Substitutions in a minibinder against an Aha1-like domain

The surface this binder covers combines strands bearing two tryptophans, the loops around them, and one face of a helix, with acidic side chains along the edges. It belongs to an Arenimonas protein containing an Activator of Hsp90 ATPase homologue 1/2-like C-terminal domain.

Target sequence: MSATAAPPAREGQDELIIVRDFRAPRALVFRAWTDASMLPRWFCPEGCDLPFQRFDPRVGGSYRVCLRGRESGTEWWMQGEFLAIEPNERIVFTHVWDDVARRPDQDSVVTVTFSDTQGGTRMHFHQQRFASEFERDDHRGGWNSCFNRLEALVRH

Starting binder, 77 residues: RRRFRRLRRILAELLREALSRATDPRERRFFERLLEEAERAGSEEELRRVFRRVSFFLLVNGVPPSPLFFDLAREFR

The two are predicted to dock like this:
Amino acid sequence: MSATAAPPAREGQDELIIVRDFRAPRALVFRAWTDASMLPRWFCPEGCDLPFQRFDPRVGGSYRVCLRGRESGTEWWMQGEFLAIEPNERIVFTHVWDDVARRPDQDSVVTVTFSDTQGGTRMHFHQQRFASEFERDDHRGGWNSCFNRLEALVRH
Amino acid sequence: RRRFRRLRRILAELLREALSRATDPRERRFFERLLEEAERAGSEEELRRVFRRVSFFLLVNGVPPSPLFFDLAREFR
């Protein structure tokens, strides 16, 4: 297989699939998603910081974060609710940006699963219920930038 | 309003600049859609929403911002 992979063949217009392999134990990659102290280090794209978080990672809990561009000061606020947290295996949460919430185009749903590989962990990221292909593509860049930071954070 | 039309014009120019540099068809469709939204905007809130989307894209793709971008960032803060 080429080092550059195409998107999965079954990615629909309203959904996004990203598969990443990490050279790290599954428990550590999972913890990065559920440990509030780790979020500011990876849960924002390169060039951003995360100046605010409210984060309750349990079923029925919610989250709200602010991403801020370091150079421009532009802020993007997002929030959601955790629907499932299965330790080291699966996290499901809803996801919506503040300005989209004023137009009730439904919250998207994110499902993250983790499995062991010979060299570490495979993370399968699936986000669905985008309002459009444009919205989906907008998120691909942002999530991949976050996952680059996550890879750097968990690599030893 | 005079300020609204000025901001719309600047935002549209920023989007045309981004579109002129884009070679990926998905990227071109993204900027074309945003330009249409900016040109049809009837409120500053609509302009601000378009600006946040284009600024996020430029940031995550490492595109150096122009002086017009920073002027808009100050106006929309």

The structures are models, and every binding outcome is a computational estimate, with nothing measured. The binder's third helix makes most of the starting contacts, flanked by its second and fourth. Each design alters the parent, the best binder so far, and is compared with it.

1. What happens with Leu34→Lys, at a second-helix position with no steady target contact? Affinity is expected to rise, and this design becomes the parent. Lys34 makes no steady contact either, but binder Arg53 gains a salt bridge to target Asp138, and binder Ser55 packs against and hydrogen-bonds to target Thr74. The effect is probably indirect, perhaps a shift in how the helices sit.

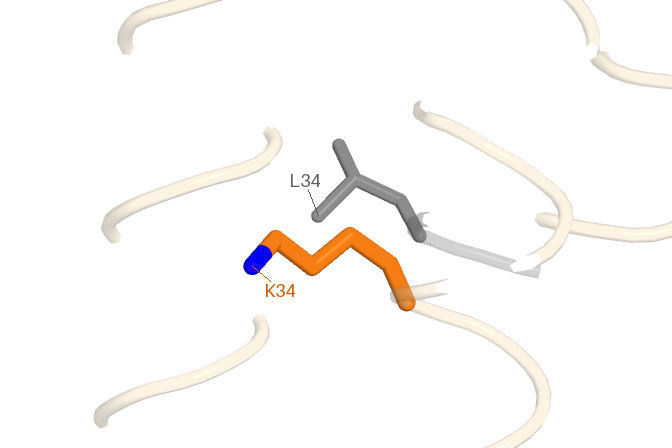
Leu34→Lys, with the old side chain gray and the new one orange; target residues, blue in these close-ups, are too distant to appear. Throughout, dashed lines are the polar contacts of just the one model drawn; only those that persist from model to model count as bonds in the text.

2. How does Phe30→Ile + Arg53→Tyr fare, when Phe30 lies against target Asp138 and Arg53 forms a salt bridge with it? The pair is expected to reduce affinity greatly. Ile30 meets target Phe134 and Tyr53 hydrogen-bonds to Asp138, while binder Ser55 loses target Thr74 and binder Leu59 loses target Gly47. The third helix may have shifted, though neither substitution can be singled out.

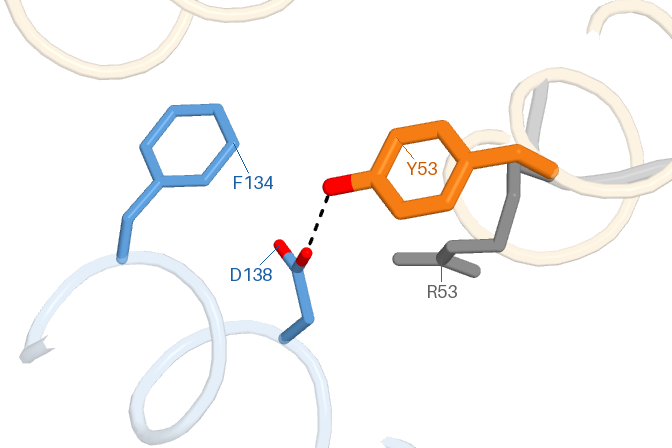
Arg53→Tyr beside target Phe134 and Asp138.

3. What about Arg26→Val + Arg53→His, replacing one arginine that grazes target Phe134 and Asp137 and another that pairs with Asp138? Predicted affinity stays about the same, and the parent stands. Neither new residue holds a steady contact, suggesting that the salt bridge contributes little, as is common for ion pairs exposed to water.

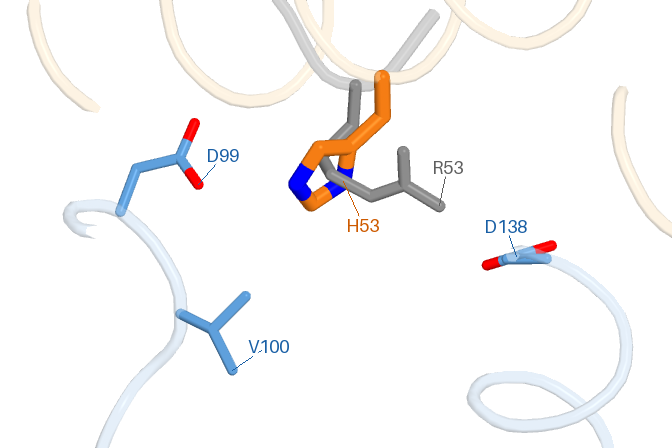
Arg53→His with target Asp99, Val100 and Asp138.

4. Phe56, in the third helix, rests on target Pro45 and Trp76, so what does Phe56→Trp do? It is expected to enhance affinity and is carried forward. Trp56 keeps both partners, reaches target Leu67 and Trp97, and hydrogen-bonds to Asp138. The larger indole ring probably fills this hydrophobic site more completely, and it offers an NH donor that phenylalanine lacks.

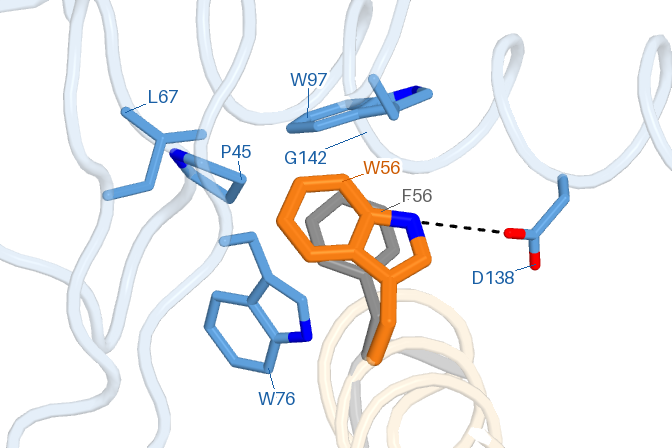
Phe56→Trp among target Pro45, Leu67, Trp76, Trp97 and Asp138.

5. In this parent Phe30 only brushes target Phe134; does Phe30→Met matter? A large drop in affinity is predicted. Met30 does pack against Phe134, but binder Arg52 and Ser55 both lose target Thr74. The local contact does not explain the result; the aromatic ring may help hold the binder's helices in position.

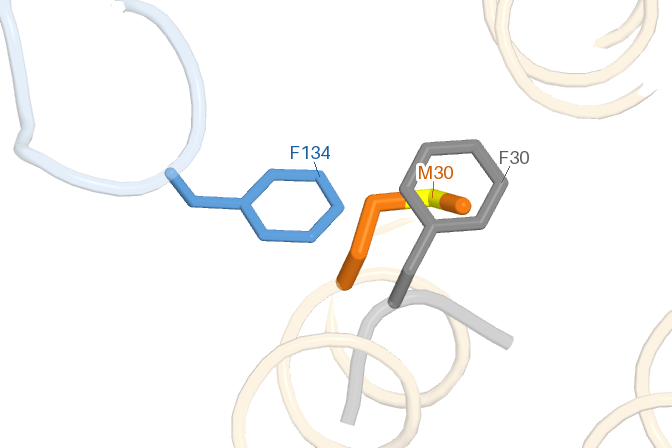
Phe30→Met next to target Phe134.

6. What follows from Arg52→Lys, where the arginine lies on target Thr74, makes a backbone hydrogen bond with Trp76 and forms a salt bridge with Asp99? This substitution is expected to reduce affinity. Lys52 retains those interactions and adds a hydrogen bond to the backbone of target Glu75, so the contacts give no clear reason. Arginine's broad, flat guanidinium group may simply fit better.

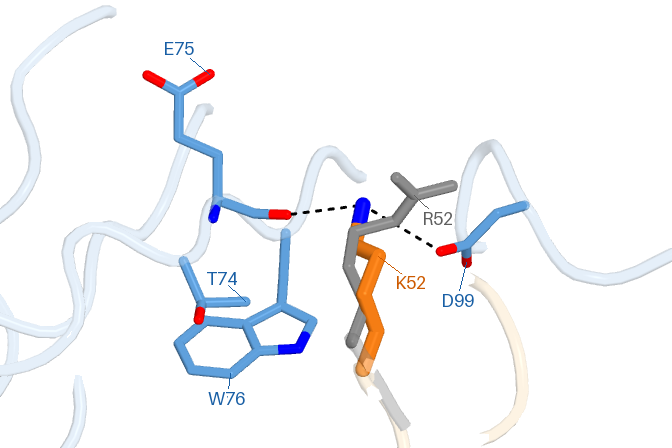
Arg52→Lys with target Thr74, Glu75, Trp76 and Asp99.

7. And Phe69→Asn, where the fourth helix sets a ring against target loop residue Ser72? Expected affinity falls sharply. Asn69 only skims target Ser72 and Thr74, and binder Arg52 and Ser55 lose Thr74. A small polar side chain probably cannot replace the ring's packing against the loop or within the binder.

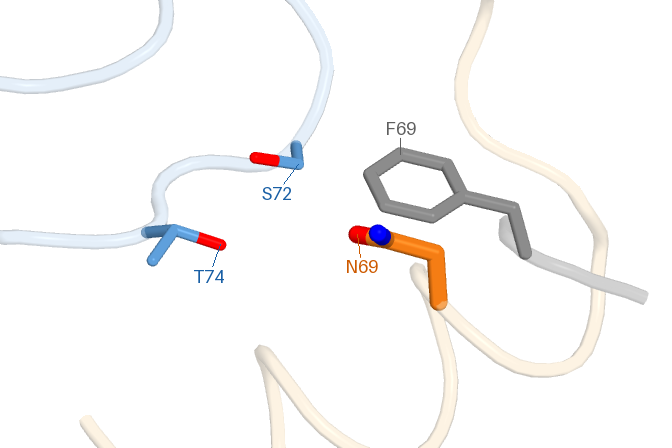
Phe69→Asn near target Ser72 and Thr74.

8. What comes of Arg33→Lys, in the second helix and without a steady target partner? Affinity is expected to remain essentially unchanged, so the substitution is not kept. Lys33 also stays clear of the target, and preserving the charge at such a position probably disturbs little.

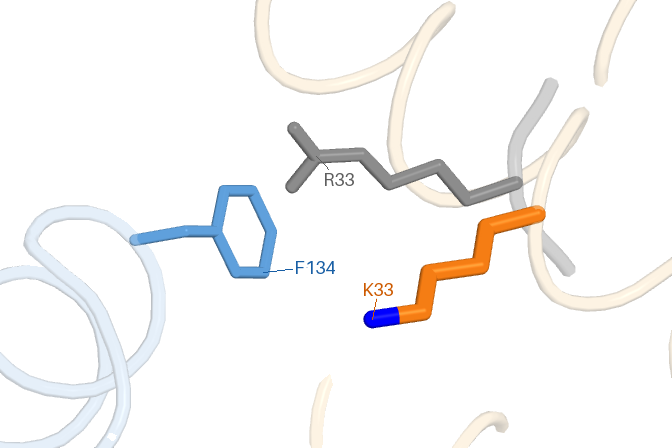
Arg33→Lys, with target Phe134 nearby.

9. What does Arg53→Ser do to a position that forms a salt bridge with target Asp138? The predicted affinity hardly moves, and the parent stays. Ser53 makes only glancing contact with Asp138, while binder Trp56 gains a hydrogen bond to that residue's backbone. As with histidine, the salt bridge appears dispensable.

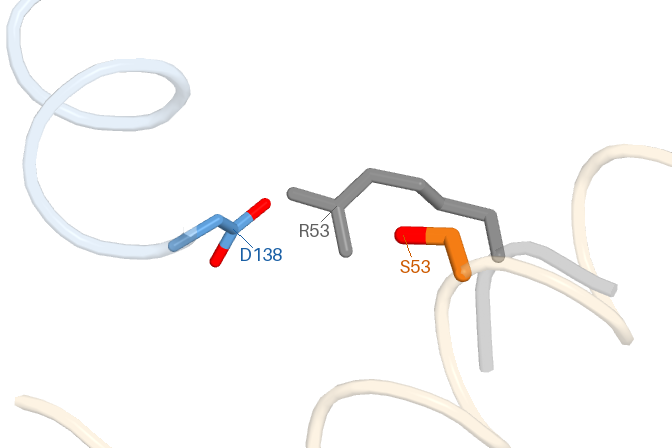
Arg53→Ser opposite target Asp138.

10. How about Arg52→His + Arg77→Lys, changing the partner of target Thr74, Trp76 and Asp99 along with a terminal residue that hydrogen-bonds to the backbone of target Ser72? Together they are expected to reduce affinity. His52 trades the salt bridge for a hydrogen bond to Asp99, Lys77 loses the bond to Ser72, and binder Ser55 and Ala73 lose their target contacts. Either substitution could be responsible, although the result fits a preference for arginine at 52.

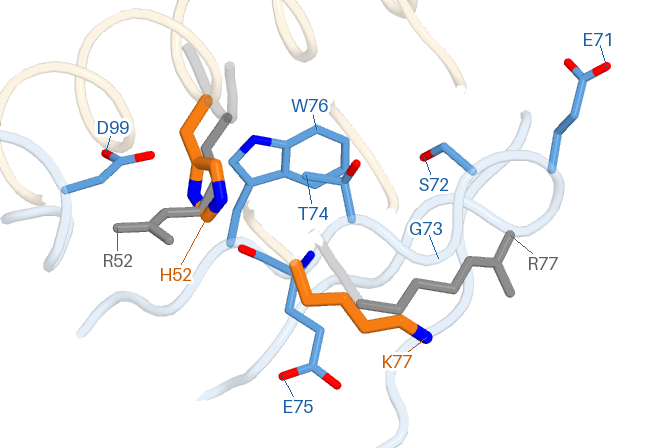
Arg52→His + Arg77→Lys along target Glu71 through Trp76, with Asp99.

11. Ser55 touches and hydrogen-bonds to target Thr74; what is the effect of Ser55→Tyr? It is expected to reduce affinity substantially. Tyr55 spreads over target Ser72, Thr74 and Trp76 and hydrogen-bonds to Ser72, but binder Phe69 and Ala73 both lose Ser72. The bulky ring seems to win its contacts by displacing the fourth helix from the loop.

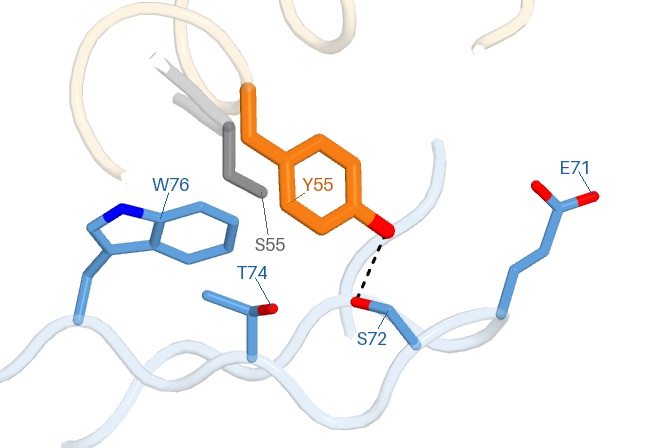
Ser55→Tyr with target Glu71, Ser72, Thr74 and Trp76.

12. What of Leu59→Glu, where the leucine nestles against target Gly47 and Trp76? The predicted loss of affinity is large, and the model cannot place the binder with confidence. A carboxylate would probably pay heavily for shedding water against this nonpolar patch.

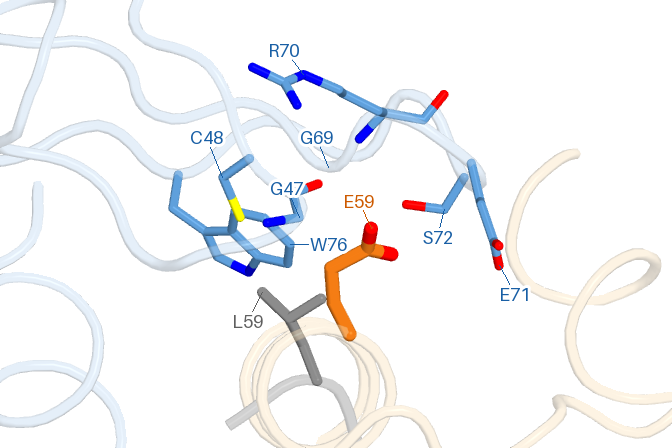
Leu59→Glu near target Gly47, Cys48, Glu71 and Trp76.

13. What does Arg53→Tyr do on its own, replacing the salt-bridge partner of target Asp138? Affinity is expected to decline. Tyr53 scarcely reaches Asp138, and binder Arg52 slips off target Thr74. Since serine and histidine give up the same bridge without evident cost, tyrosine's bulk is the likelier cause.

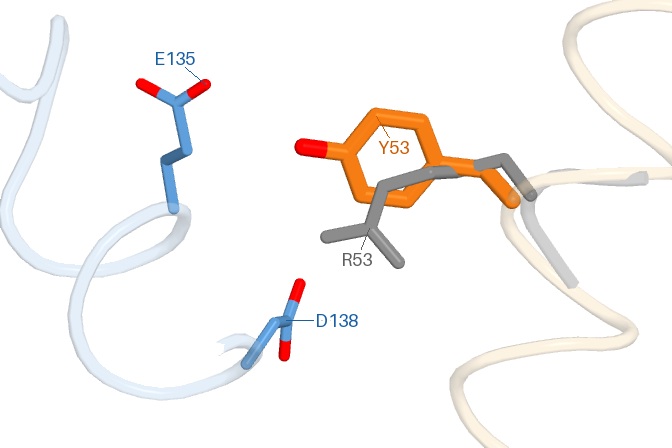
Arg53→Tyr beside target Glu135 and Asp138.

14. How does Trp56→Pro turn out, given the indole's contacts with target Pro45, Leu67, Trp76, Trp97 and Asp138? A steep fall in affinity is expected, and no reliable bound arrangement emerges. Proline probably leaves the hydrophobic site empty and, lacking a backbone NH, also disrupts the third helix.

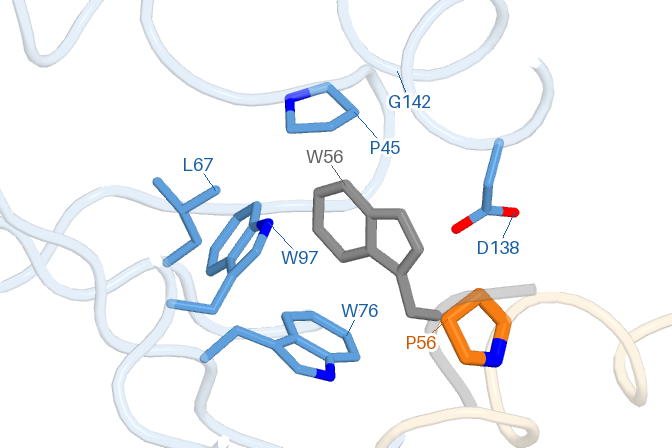
Trp56→Pro laid onto the parent's pose, with target Pro45, Leu67, Trp76 and Trp97.

15. Val60 sits against target Pro45 and Gly142, so what does Val60→Phe bring? It is expected to reduce affinity markedly. Phe60 keeps both neighbors and reaches target Ser145, but binder Trp56 loses Pro45 and binder Ser55 loses its hydrogen bond to Thr74. Glycine lets the target helix approach closely, and a ring here may wedge the proteins apart.

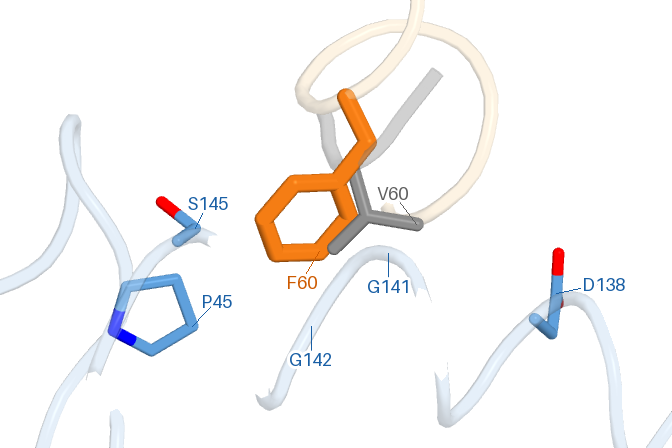
Val60→Phe with target Pro45, Gly141, Gly142 and Ser145.

16. What results from Trp56→Lys + Ala73→Ile, replacing the ring in the hydrophobic site and a small residue against target Ser72? Predicted affinity is far lower, and the binder's placement becomes uncertain. Putting a charge where the indole sat is a plausible cause, but crowding by isoleucine could also contribute.

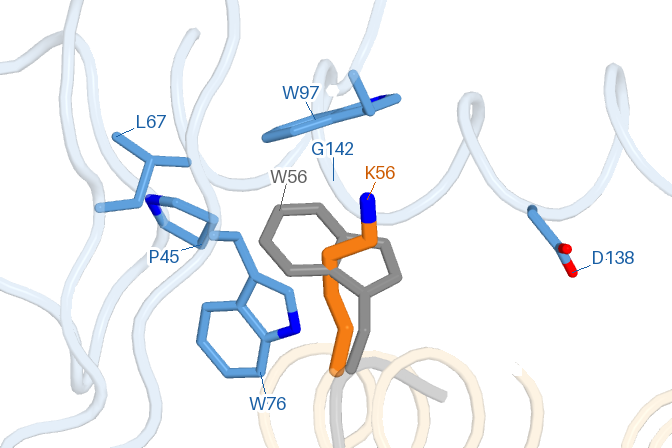
Trp56→Lys among target Pro45, Leu67, Trp76 and Trp97.

17. What about Arg33→His + Ser55→Ala, where the arginine has no steady target contact and the serine touches and hydrogen-bonds to target Thr74? This pair is expected to enhance affinity, making it the new parent. His33 stays off the target, while Ala55 still packs on Thr74 without the hydrogen bond. Alanine's small size and preference for helices may help, though the gain cannot be assigned to either substitution alone.

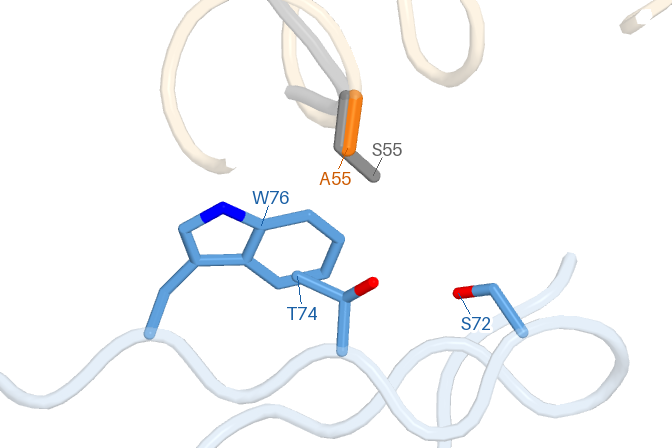
Ser55→Ala facing target Ser72, Thr74 and Trp76.

18. Does Glu32→Thr + Leu58→Met make a difference, when neither residue steadily touches the target? Lower affinity is expected. The replacements make no steady contacts either, yet binder Phe30 loses target Phe134, and binder Arg52 and Ala55 lose target Thr74. A change in the binder's internal packing may be reaching the interface, with neither substitution isolated as the cause.

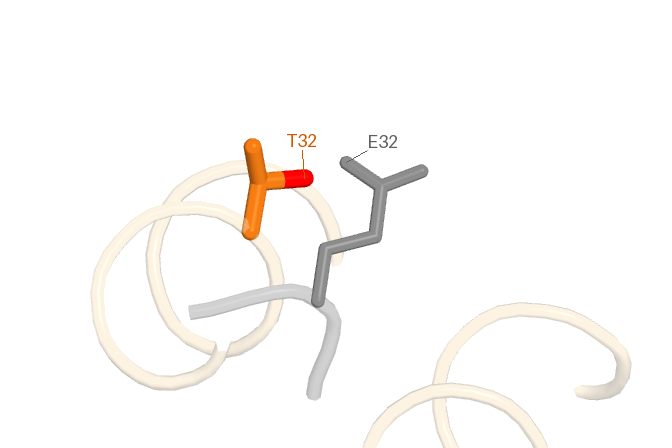
Glu32→Thr, with no target residue close enough to be drawn.

The best binder overall is design 17, carrying Arg33→His + Leu34→Lys + Ser55→Ala + Phe56→Trp. Its interface is modelled with confidence, and its affinity is expected to be far higher than that of the starting binder.

Final sequence: RRRFRRLRRILAELLREALSRATDPRERRFFEHKLEEAERAGSEEELRRVFRRVAWFLLVNGVPPSPLFFDLAREFR

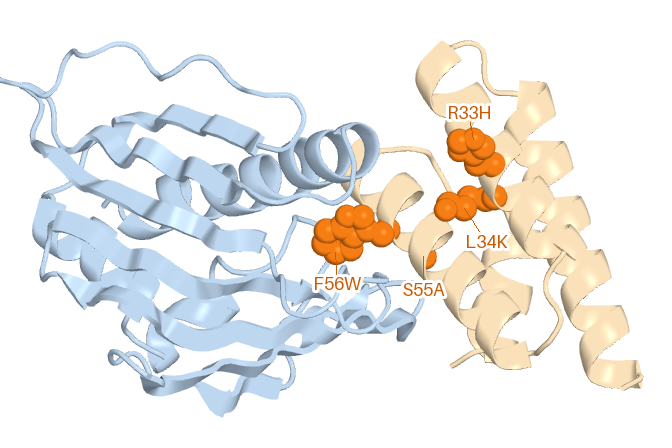
The final complex, with the target pale blue, the binder pale orange and the side chains that differ from the start as orange spheres.

What does this target want from a binder? The predictions favor a third helix with a large aromatic at 56, tryptophan being the best tried, against target Pro45, Leu67, Trp76 and Trp97. Around it they favor nonpolar leucine at 59 over target Gly47 and Trp76, compact valine at 60 against Gly142, a small residue at 55 against Thr74, and arginine at 52 paired with Asp99. On the flanks they favor phenylalanine at 30, by target Phe134, and at 69, by Ser72. Binder position 53 needs no salt bridge, and positions off the interface can still matter, as Lys34 suggests.

The predictions argue against bulky rings at 55 and 60, tyrosine at 53, proline at 56, and charge on the hydrophobic patch. They favor added bulk only where the target has room, since contacts gained elsewhere by a large side chain can cost its neighbors theirs.